The target was an AraC family transcriptional regulator from Rhodobacterales, possibly just one domain of the protein. The site in question lay mostly on helices, with a little loop surface and the end of the chain alongside. The binder was a 121-residue nanobody.

Target sequence: MLDVSPRSLQRLLMEQGTTFSRIVERSRRQSAFQLLVREDLSVTEVAEKLGYSDPSNFGRAFRKWTGQSPNRWRKRRCDKRKV

Starting nanobody: DVQLQESGGGSVQAGGSLTLSCTASGLDLSFYDLGWYRQAPGKERELIATIGFFGKIKYKDSVQGRFIITRDNTGDNTKSTVTLQMNRLKPEDTAVYYCNTEDIRTGAETWGQGTRVTVSS

Backbone model:
Amino acid sequence: MLDVSPRSLQRLLMEQGTTFSRIVERSRRQSAFQLLVREDLSVTEVAEKLGYSDPSNFGRAFRKWTGQSPNRWRKRRCDKRKV
Amino acid sequence: DVQLQESGGGSVQAGGSLTLSCTASGLDLSFYDLGWYRQAPGKERELIATIGFFGKIKYKDSVQGRFIITRDNTGDNTKSTVTLQMNRLKPEDTAVYYCNTEDIRTGAETWGQGTRVTVSS
């Protein structure tokens, strides 16, 4: 029944929570890039689909991830249609 | 920085098949596009196949249906292996083939050393 100490159990939960948080954040970033390459979605619509209630919060998060605004990043990627 | 290691290549008769492999190593390859270029003697280097950071694939028309690009990342995304299966090879496929990576965040590129493919009739 009790083969895990409270301290050990707490550590395991923290490790899994941290790993889960990293996976969720990575998935959210990947979803942002996937949605932004779609020509039929505005940046505001992308922010909404990702669960941002305020498009400027998405813009700040995206700039933190890439160093660029969503609009500038989208433009650069569109210019990569060289095939 | 991204490090690339290419393998495969060599000589084959027309109609044959070859597989090229490229392993990219870095801190976080989940944000990198990978692809293959080739350069035939006397010609400009051309993009022939790409596989995007989340799996979107594009082929140049001349290889569509004959070449297959695939990608496999390690779970921690510190390595990504891209493979180009080349089927029904023709003499005009003779070229040096280059693996390429692009950081989608910055546009920074890294190139492999090149792998020679020769298709004889």
């Amino acid at each position: 029944m009790l083969d895990v100490s409270p301290r050990s159990l707490q550590r395991l939960l923290m490790e899994q929570g941290t790993t889960f948080s990293r996976i969720v954040e990575r998935s959210r970033r990947q979803s942002a890039f996937q949605l932004l390459v779609r020509e039929d979605l505005s940046v505001t619509e992308v922010a909404e689909k990702l669960g941002y209630s305020d498009p400027s919060n998405f813009g700040r998060a995206f700039r933190k991830w890439t160093g660029q605004s969503p609009n500038r990043w989208r433009k650069r990627r569109c210019d990569k249609r060289k095939v | 920085d991204v490090q690339l290691q290419e393998s495969g290549g060599g000589s084959v008769q027309a109609g044959g098949s070859l597989t090229l492999s490229c392993t990219a190593s870095g801190l976080d390859l989940s944000f990198y596009d990978l692809g293959w270029y080739r350069q035939a003697p006397g010609k400009e280097r051309e993009l022939i196949a790409t596989i995007g950071f989340f799996g979107k694939i594009k082929y140049k028309d001349s290889v569509q249906g004959r070449f297959i690009i695939t990608r496999d990342n390690t779970g921690d995304n510190t390595k990504s292996t891209v493979t180009l299966q080349m089927n029904r090879l023709k003499p005009e496929d003779t070229a040096v083939y280059y693996c390429n990576t692009e950081d989608i965040r910055t546009g920074a590129e890294t190139w492999g050393q090149g792998t020679r493919v020769t298709v004889s009739s």

Nothing was measured: all structures and binding outcomes here are computed predictions. Residues are numbered sequentially along each chain, not by an antibody scheme, and every mutation is in the nanobody, whose binding loops are CDR1, CDR2 and CDR3.

## Trial 1: R105S

R105S shortened a CDR3 residue whose contacts were unknown, since the starting design could not be placed reliably on the target. Predicted binding rose, and the variant became the running best.

S105 rested against target T66, and its backbone hydrogen-bonded to target R76. Removing a long, positive side chain probably eased the approach to this arginine-rich surface.

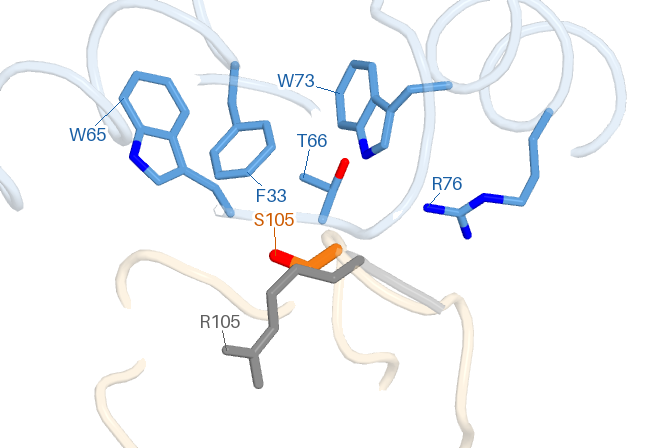
R105S near target F33, W65, T66, W73 and R76, with the old side chain gray, the new one orange and target residues blue. Here and below, any dashes link polar atoms that lie close in one sampled model; the text goes by what most predictions agree on, which may be fewer bonds.

## Trial 2: G107V

G107V added a branched side chain in CDR3, where the glycine had grazed target R76 and K80. The prediction was a regression from the running best.

The variant had no dependable docking position. The loop may have needed glycine's small size or backbone freedom.

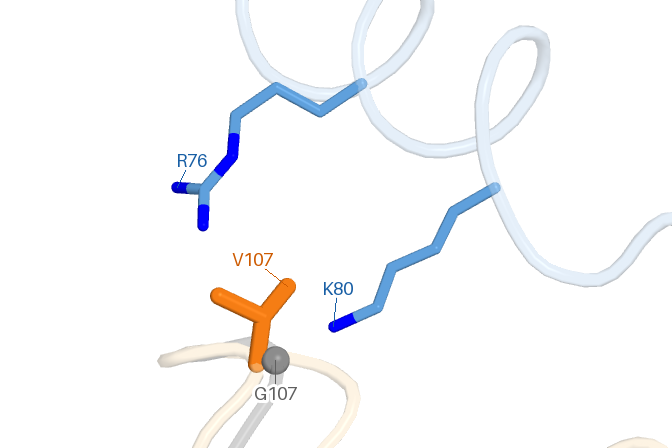
G107V beside target R76 and K80.

## Trial 3: D103N+S105N

Both mutations lay in CDR3. D103 had no stable contact, while S105 met target T66 and R76. The computed verdict was an impaired binder.

N105 kept the serine's contacts and N103 brushed target R76. Binder E102 gained a salt bridge to target R77 and binder T106 a backbone hydrogen bond to R76, but binder F53 left target Q34 and V37. The lost packing may have outweighed the polar gains.

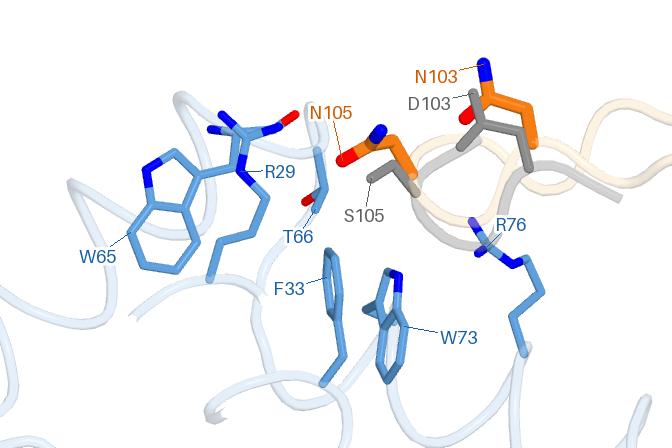
D103N+S105N near target R29, F33, T66 and R76.

## Trial 4: F31R+D103R

F31, in CDR1, had nestled among target R26, R29, Q30 and F33, whereas D103 lacked a lasting partner. Against the running best, the predicted outcome was a large loss.

No credible complex emerged. Extra positive charge facing a basic surface and the loss of a well-seated ring were both plausible causes.

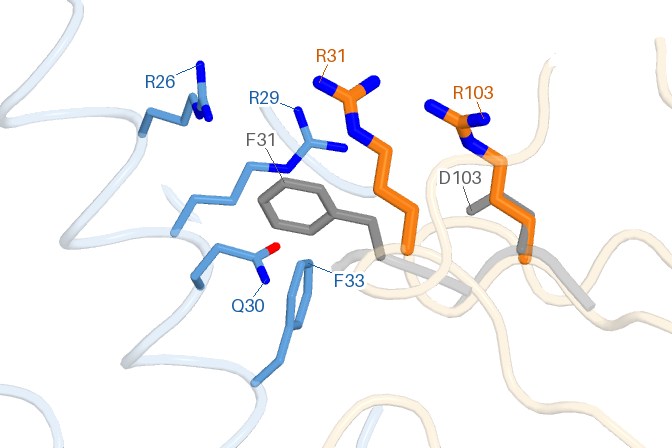
F31R+D103R, with target R26, R29, Q30 and F33.

## Trial 5: D28E+F31L+Y59F+E102Q

In CDR1, D28 had formed a salt bridge with target R26, and F31 had filled the patch by target F33. Y59, in CDR2, had skimmed target V83, and E102, in CDR3, had paired with target R76 and K80. Predicted binding dropped sharply.

The variant could not be positioned with confidence. Individually mild substitutions together removed a ring and a charge from the interface, though none could be blamed alone.

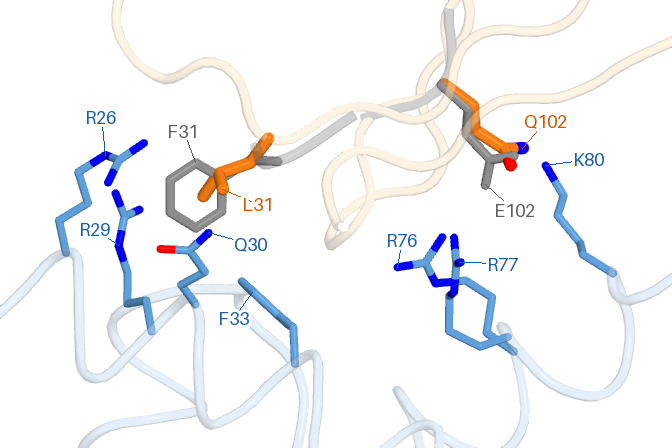
F31L and E102Q, laid onto the earlier design's pose, near target R26, F33, R76 and K80.

## Trial 6: S30T+F31Y

S30T+F31Y enlarged neighboring CDR1 residues. S30 had hydrogen-bonded to target R26, and F31 had lain against target R26, R29, Q30 and F33. The modelled result fell short of the running best.

T30 only brushed R26, and Y31 retained just Q30 and F33. Binder I104 gained packing with target W73 and binder S105 a hydrogen bond to target R29, but binder F53 lost target Q34 and V37. The added bulk may have shifted CDR1 out of a snug fit.

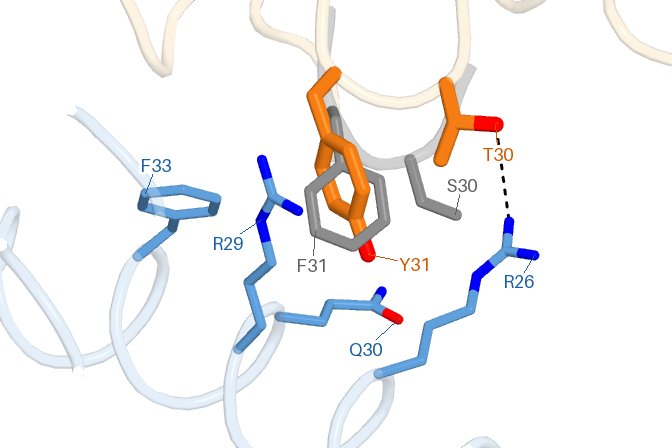
S30T+F31Y beside target R26, R29, Q30 and F33.

## Trial 7: E102D+I104V

Each mutation trimmed a carbon from CDR3. E102 had salt-bridged target R76 and K80, while I104 had leaned on target F33 and made backbone hydrogen bonds to target W73 and R76. The variant was predicted to be a weaker binder.

Its placement was uncertain. Aspartate may have lacked the reach of glutamate, but the mutations were not separated.

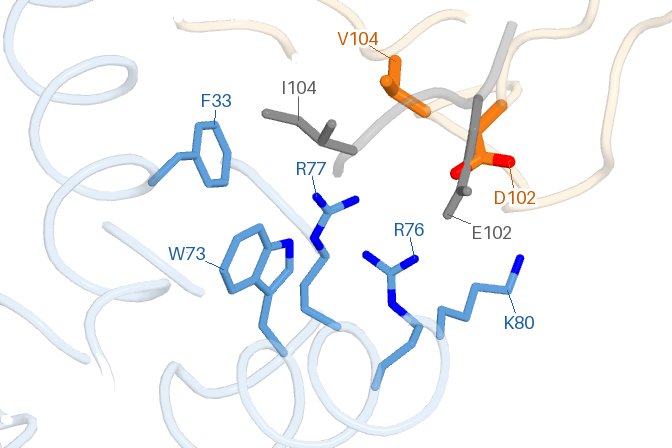
E102D+I104V, laid onto the earlier design's pose, near target F33, W73, R76 and K80.

## Trial 8: D28E+S30A+F31Q+K58I

In CDR1, D28 and S30 had made polar contacts with target R26, and F31 had packed between R26 and target F33. K58, in CDR2, had touched target V83. The computed outcome was a heavy loss.

No trustworthy pose remained. Every variant that replaced F31 had fared worse, suggesting that its ring mattered, although it was never mutated alone.

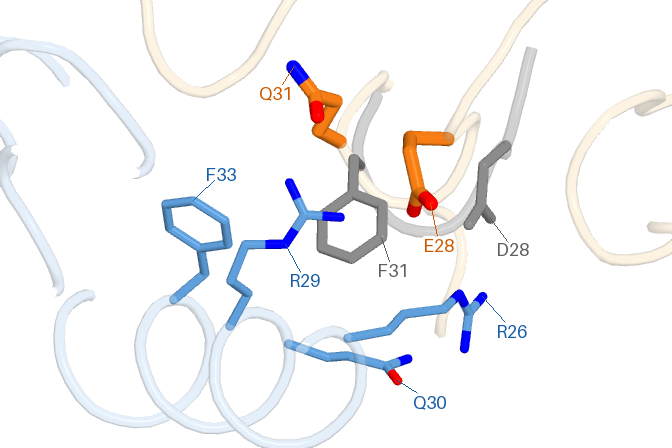
F31Q and D28E, laid onto the earlier design's pose, near target R26, R29, Q30 and F33.

## Trial 9: F54G+E102P+I104L+T106S

F54, in CDR2, had covered target Q34 and V37. In CDR3, E102 had paired with target R76 and K80, I104 had engaged target F33, W73 and R76, and T106 had grazed R76. Binding was predicted to fall steeply.

The nanobody found no convincing position. Proline removed a useful charge and may have distorted CDR3, but the other mutations could also have contributed.

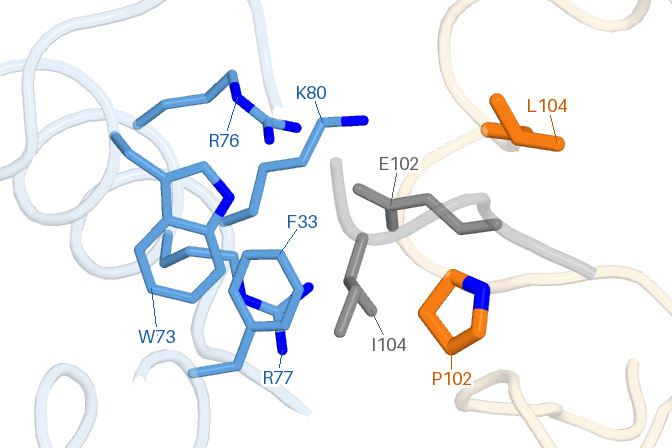
I104L and E102P, laid onto the earlier design's pose, near target F33, W73, R76 and K80.

## Trial 10: T106Q

T106Q lengthened a CDR3 residue that had made only glancing contact with target R76. The prediction was a large regression from the running best.

The docking became unreliable, which so light a contact did not explain. Threonine's branched side chain may have helped shape the loop.

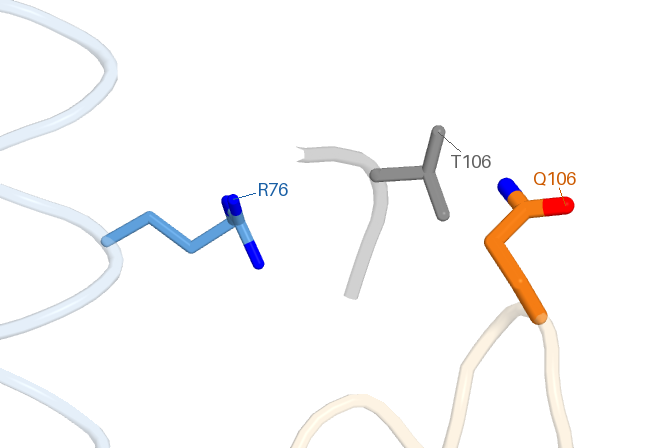
T106Q, laid onto the earlier design's pose, beside target R76.

## Trial 11: L29W+G52L

L29W+G52L enlarged residues in CDR1 and CDR2, neither of which had been in steady contact with the target. The computed verdict was a greatly improved binder, which became the running best.

L52 lay against target R81, while W29 still had no consistent partner. Binder S30 now packed against target Q30, and binder F53 and I104 against target W73. Leucine can cover the hydrocarbon stem of an arginine, which probably helped, but tryptophan may also have reshaped CDR1, so the credit belonged to the pair.

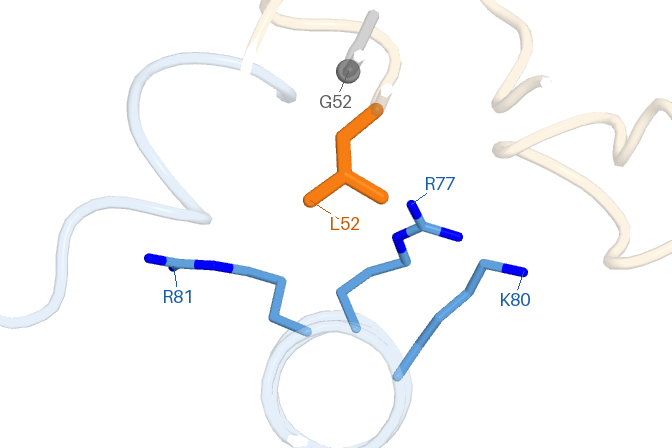
G52L near target R77, K80 and R81.

## Trial 12: D28W+L52I

D28, in CDR1, had formed a salt bridge with target R26, and L52, in CDR2, had rested on target R81. The predicted outcome was a severe loss.

W28 held R26 only through a backbone hydrogen bond, and I52 left R81 to skim target R77. Binder W29 gained target R22, R26 and R29, but binder S30 lost target Q30 and binder F53 lost target Q34. Either the missing charge or isoleucine's branch near the backbone could have been responsible.

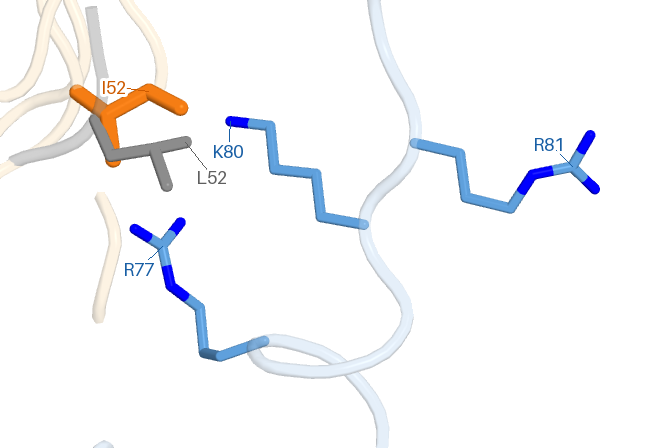
L52I near target R77, K80 and R81.

## Trial 13: S30G

S30G removed a CDR1 side chain that had hydrogen-bonded to target Q30 and packed against it. Modelled binding declined.

G30 made a backbone hydrogen bond to target R26, and binder W29 settled against target I23 and R26. However, binder D28 lost its salt bridge to R26, binder L52 left target R81, and binder F53 left target W73. In this background, the rearrangement apparently cost more than it returned.

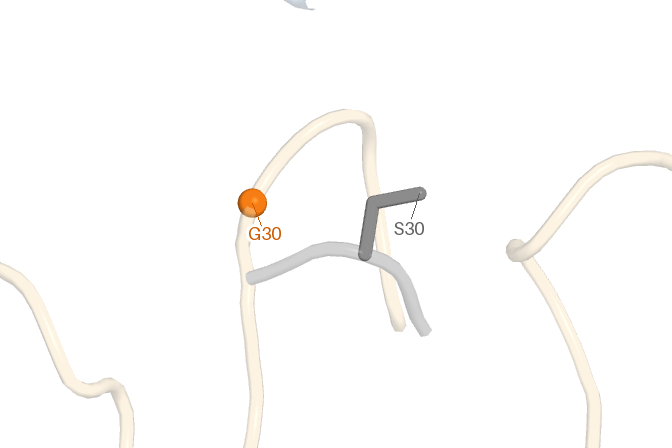
S30G, with the old binder laid onto the new pose and no target residue close enough to be drawn.

## Trial 14: F54D

F54D replaced a CDR2 ring that had lain against target V37 with a small acid. The prediction showed essentially no change, and the running best was kept.

D54 made only faint contact with V37, so the ring's packing there seemed dispensable.

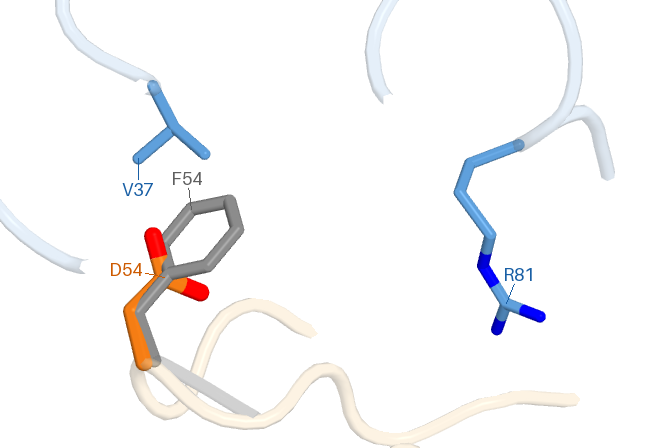
F54D with target V37 and R81.

## Trial 15: S30G+L34M+F54D+I104V

In CDR1, S30 had engaged target Q30, while L34 had no steady contact. F54, in CDR2, had touched target V37, and I104, in CDR3, had met target F33, W73 and R76. The predicted verdict was an improved binder, and all four mutations entered the running best.

D54 now formed a salt bridge with target R81. V104 kept the isoleucine's contacts and added target R77, while G30 grazed target R26 and M34 had no regular partner. Binder W29 spread over target R22 and I23 and made a backbone hydrogen bond to R26. Binder D28 traded R26 for R22, and binder F53 lost target V37 and W73.

Alone, S30G had been unfavorable and F54D neutral, so the gain probably depended on the combination or on the other mutations. I104V had also appeared in a losing variant, so a mutation should not be dismissed after one setting.

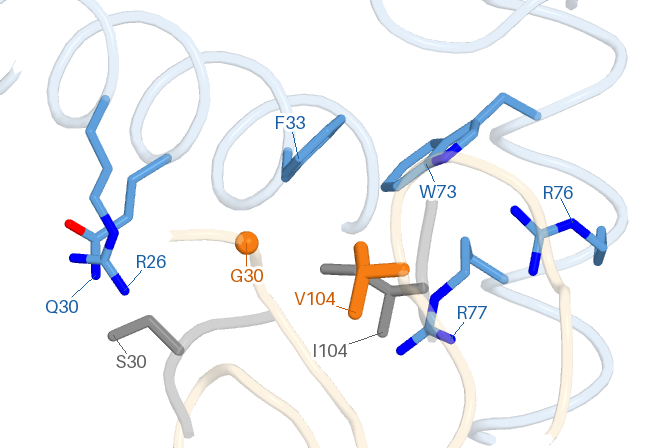
I104V and S30G near target R26, Q30, F33, W73, R76 and R77.

## Trial 16: D28Q+G107D

These mutations removed an acid from CDR1 and added one to CDR3. D28 had paired with target R22, and G107 had brushed target R76. The computed outcome was a large loss.

Q28 had no stable contact. D107 formed a salt bridge with R76 and binder F53 regained target V37, but binder E102 lost its bridge to target R77 and its packing against target K80, and binder S105 lost its backbone bond to R76. Like valine before it, aspartate may have disturbed a loop that needed glycine, although losing D28 could also have mattered.

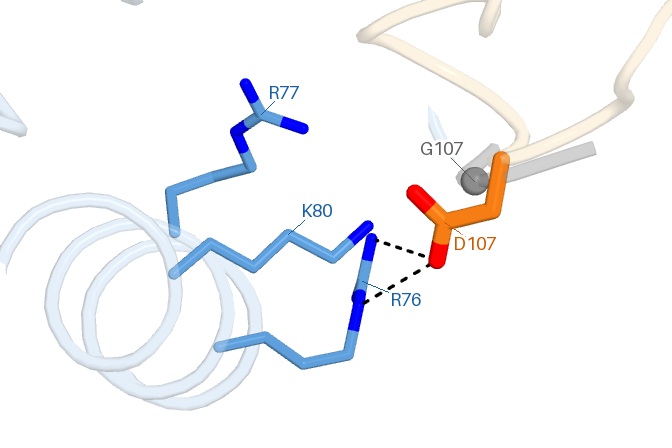
G107D near target R76, R77 and K80.

## Trial 17: D54Y

D54Y returned a ring to the CDR2 position where aspartate had paired with target R81. Predicted binding dropped.

Y54 lay against target Q34, and binder L47 reached target V83. The R81 salt bridge disappeared, as did the bonds from binder D33 and K58 to target K80. The acid, neutral when introduced alone, now seemed to support a wider polar network.

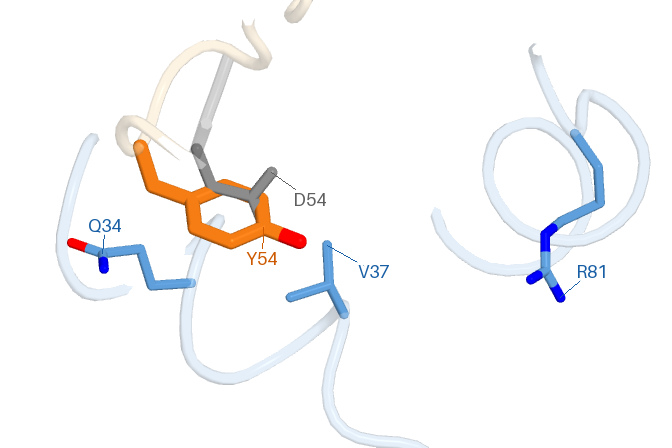
D54Y with target Q34, V37 and R81.

## Trial 18: E102R

E102R reversed the charge of a CDR3 residue that had salt-bridged target R76, R77 and K80. The prediction was a regression from the running best.

R102 sat near the like charges of R77 and K80. Binder F53 gained contact with R77, but binder D33 and K58 lost their bonds to K80, and binder D54 its bridge to target R81. Repulsion probably loosened this whole region, consistent with the poor showing of every variant that replaced E102.

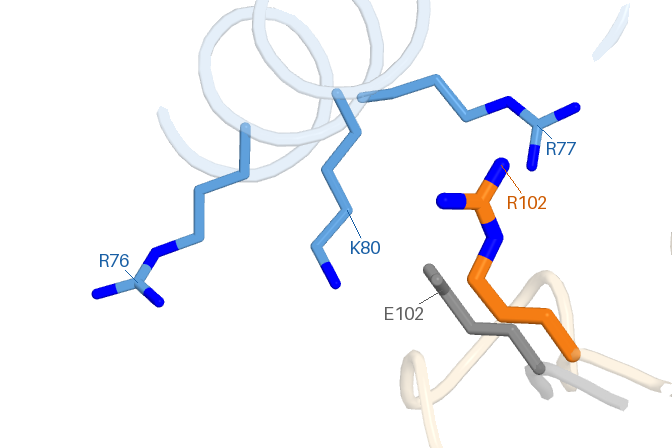
E102R beside target R76, R77 and K80.

## What the target wants

The overall best design came from trial 15 and carried L29W+S30G+L34M+G52L+F54D+I104V+R105S. It was predicted to bind far better than the start, with a confidently modelled interface.

Final nanobody: DVQLQESGGGSVQAGGSLTLSCTASGLDWGFYDMGWYRQAPGKERELIATILFDGKIKYKDSVQGRFIITRDNTGDNTKSTVTLQMNRLKPEDTAVYYCNTEDVSTGAETWGQGTRVTVSS

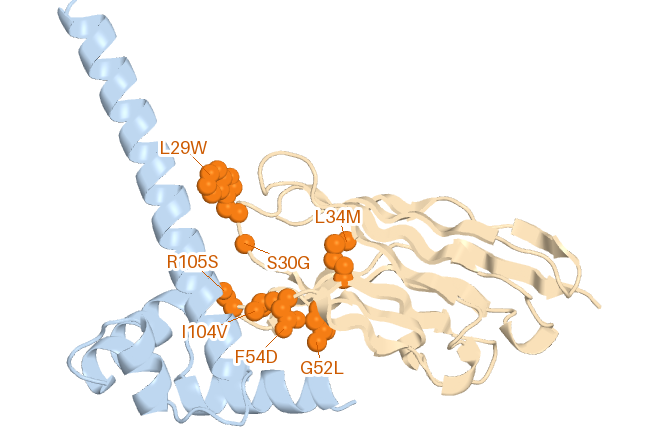
The final complex, with the target pale blue, the binder pale orange and side chains that differ from the start as orange spheres.

The predictions favored acids placed to reach the target's basic residues: binder E102 facing R76, R77 and K80, binder D33 facing R77 and K80, binder D54 facing R81, and binder D28 facing R22.

They also favored well-fitted aromatic and aliphatic side chains. Binder W29 covered target R22, I23 and R26, binder F31 and F53 flanked target F33, and binder L52 lay along target R81. In CDR3, V104 packed against target F33, W73 and R77, and a small polar S105 met target T66, while their backbones hydrogen-bonded to the target around W73 and R76. Binder K58 held the target's backbone at K80 and V83.

The predictions argued against arginine at binder positions 102 and 105, against glutamine in place of T106, and against adding a side chain at G107. Replacing F31 or D28 was likewise disfavored, though only in combinations. New contacts were not enough when established ones were lost, so the best prospects lay in matching charge and filling space while preserving the shape of the loops.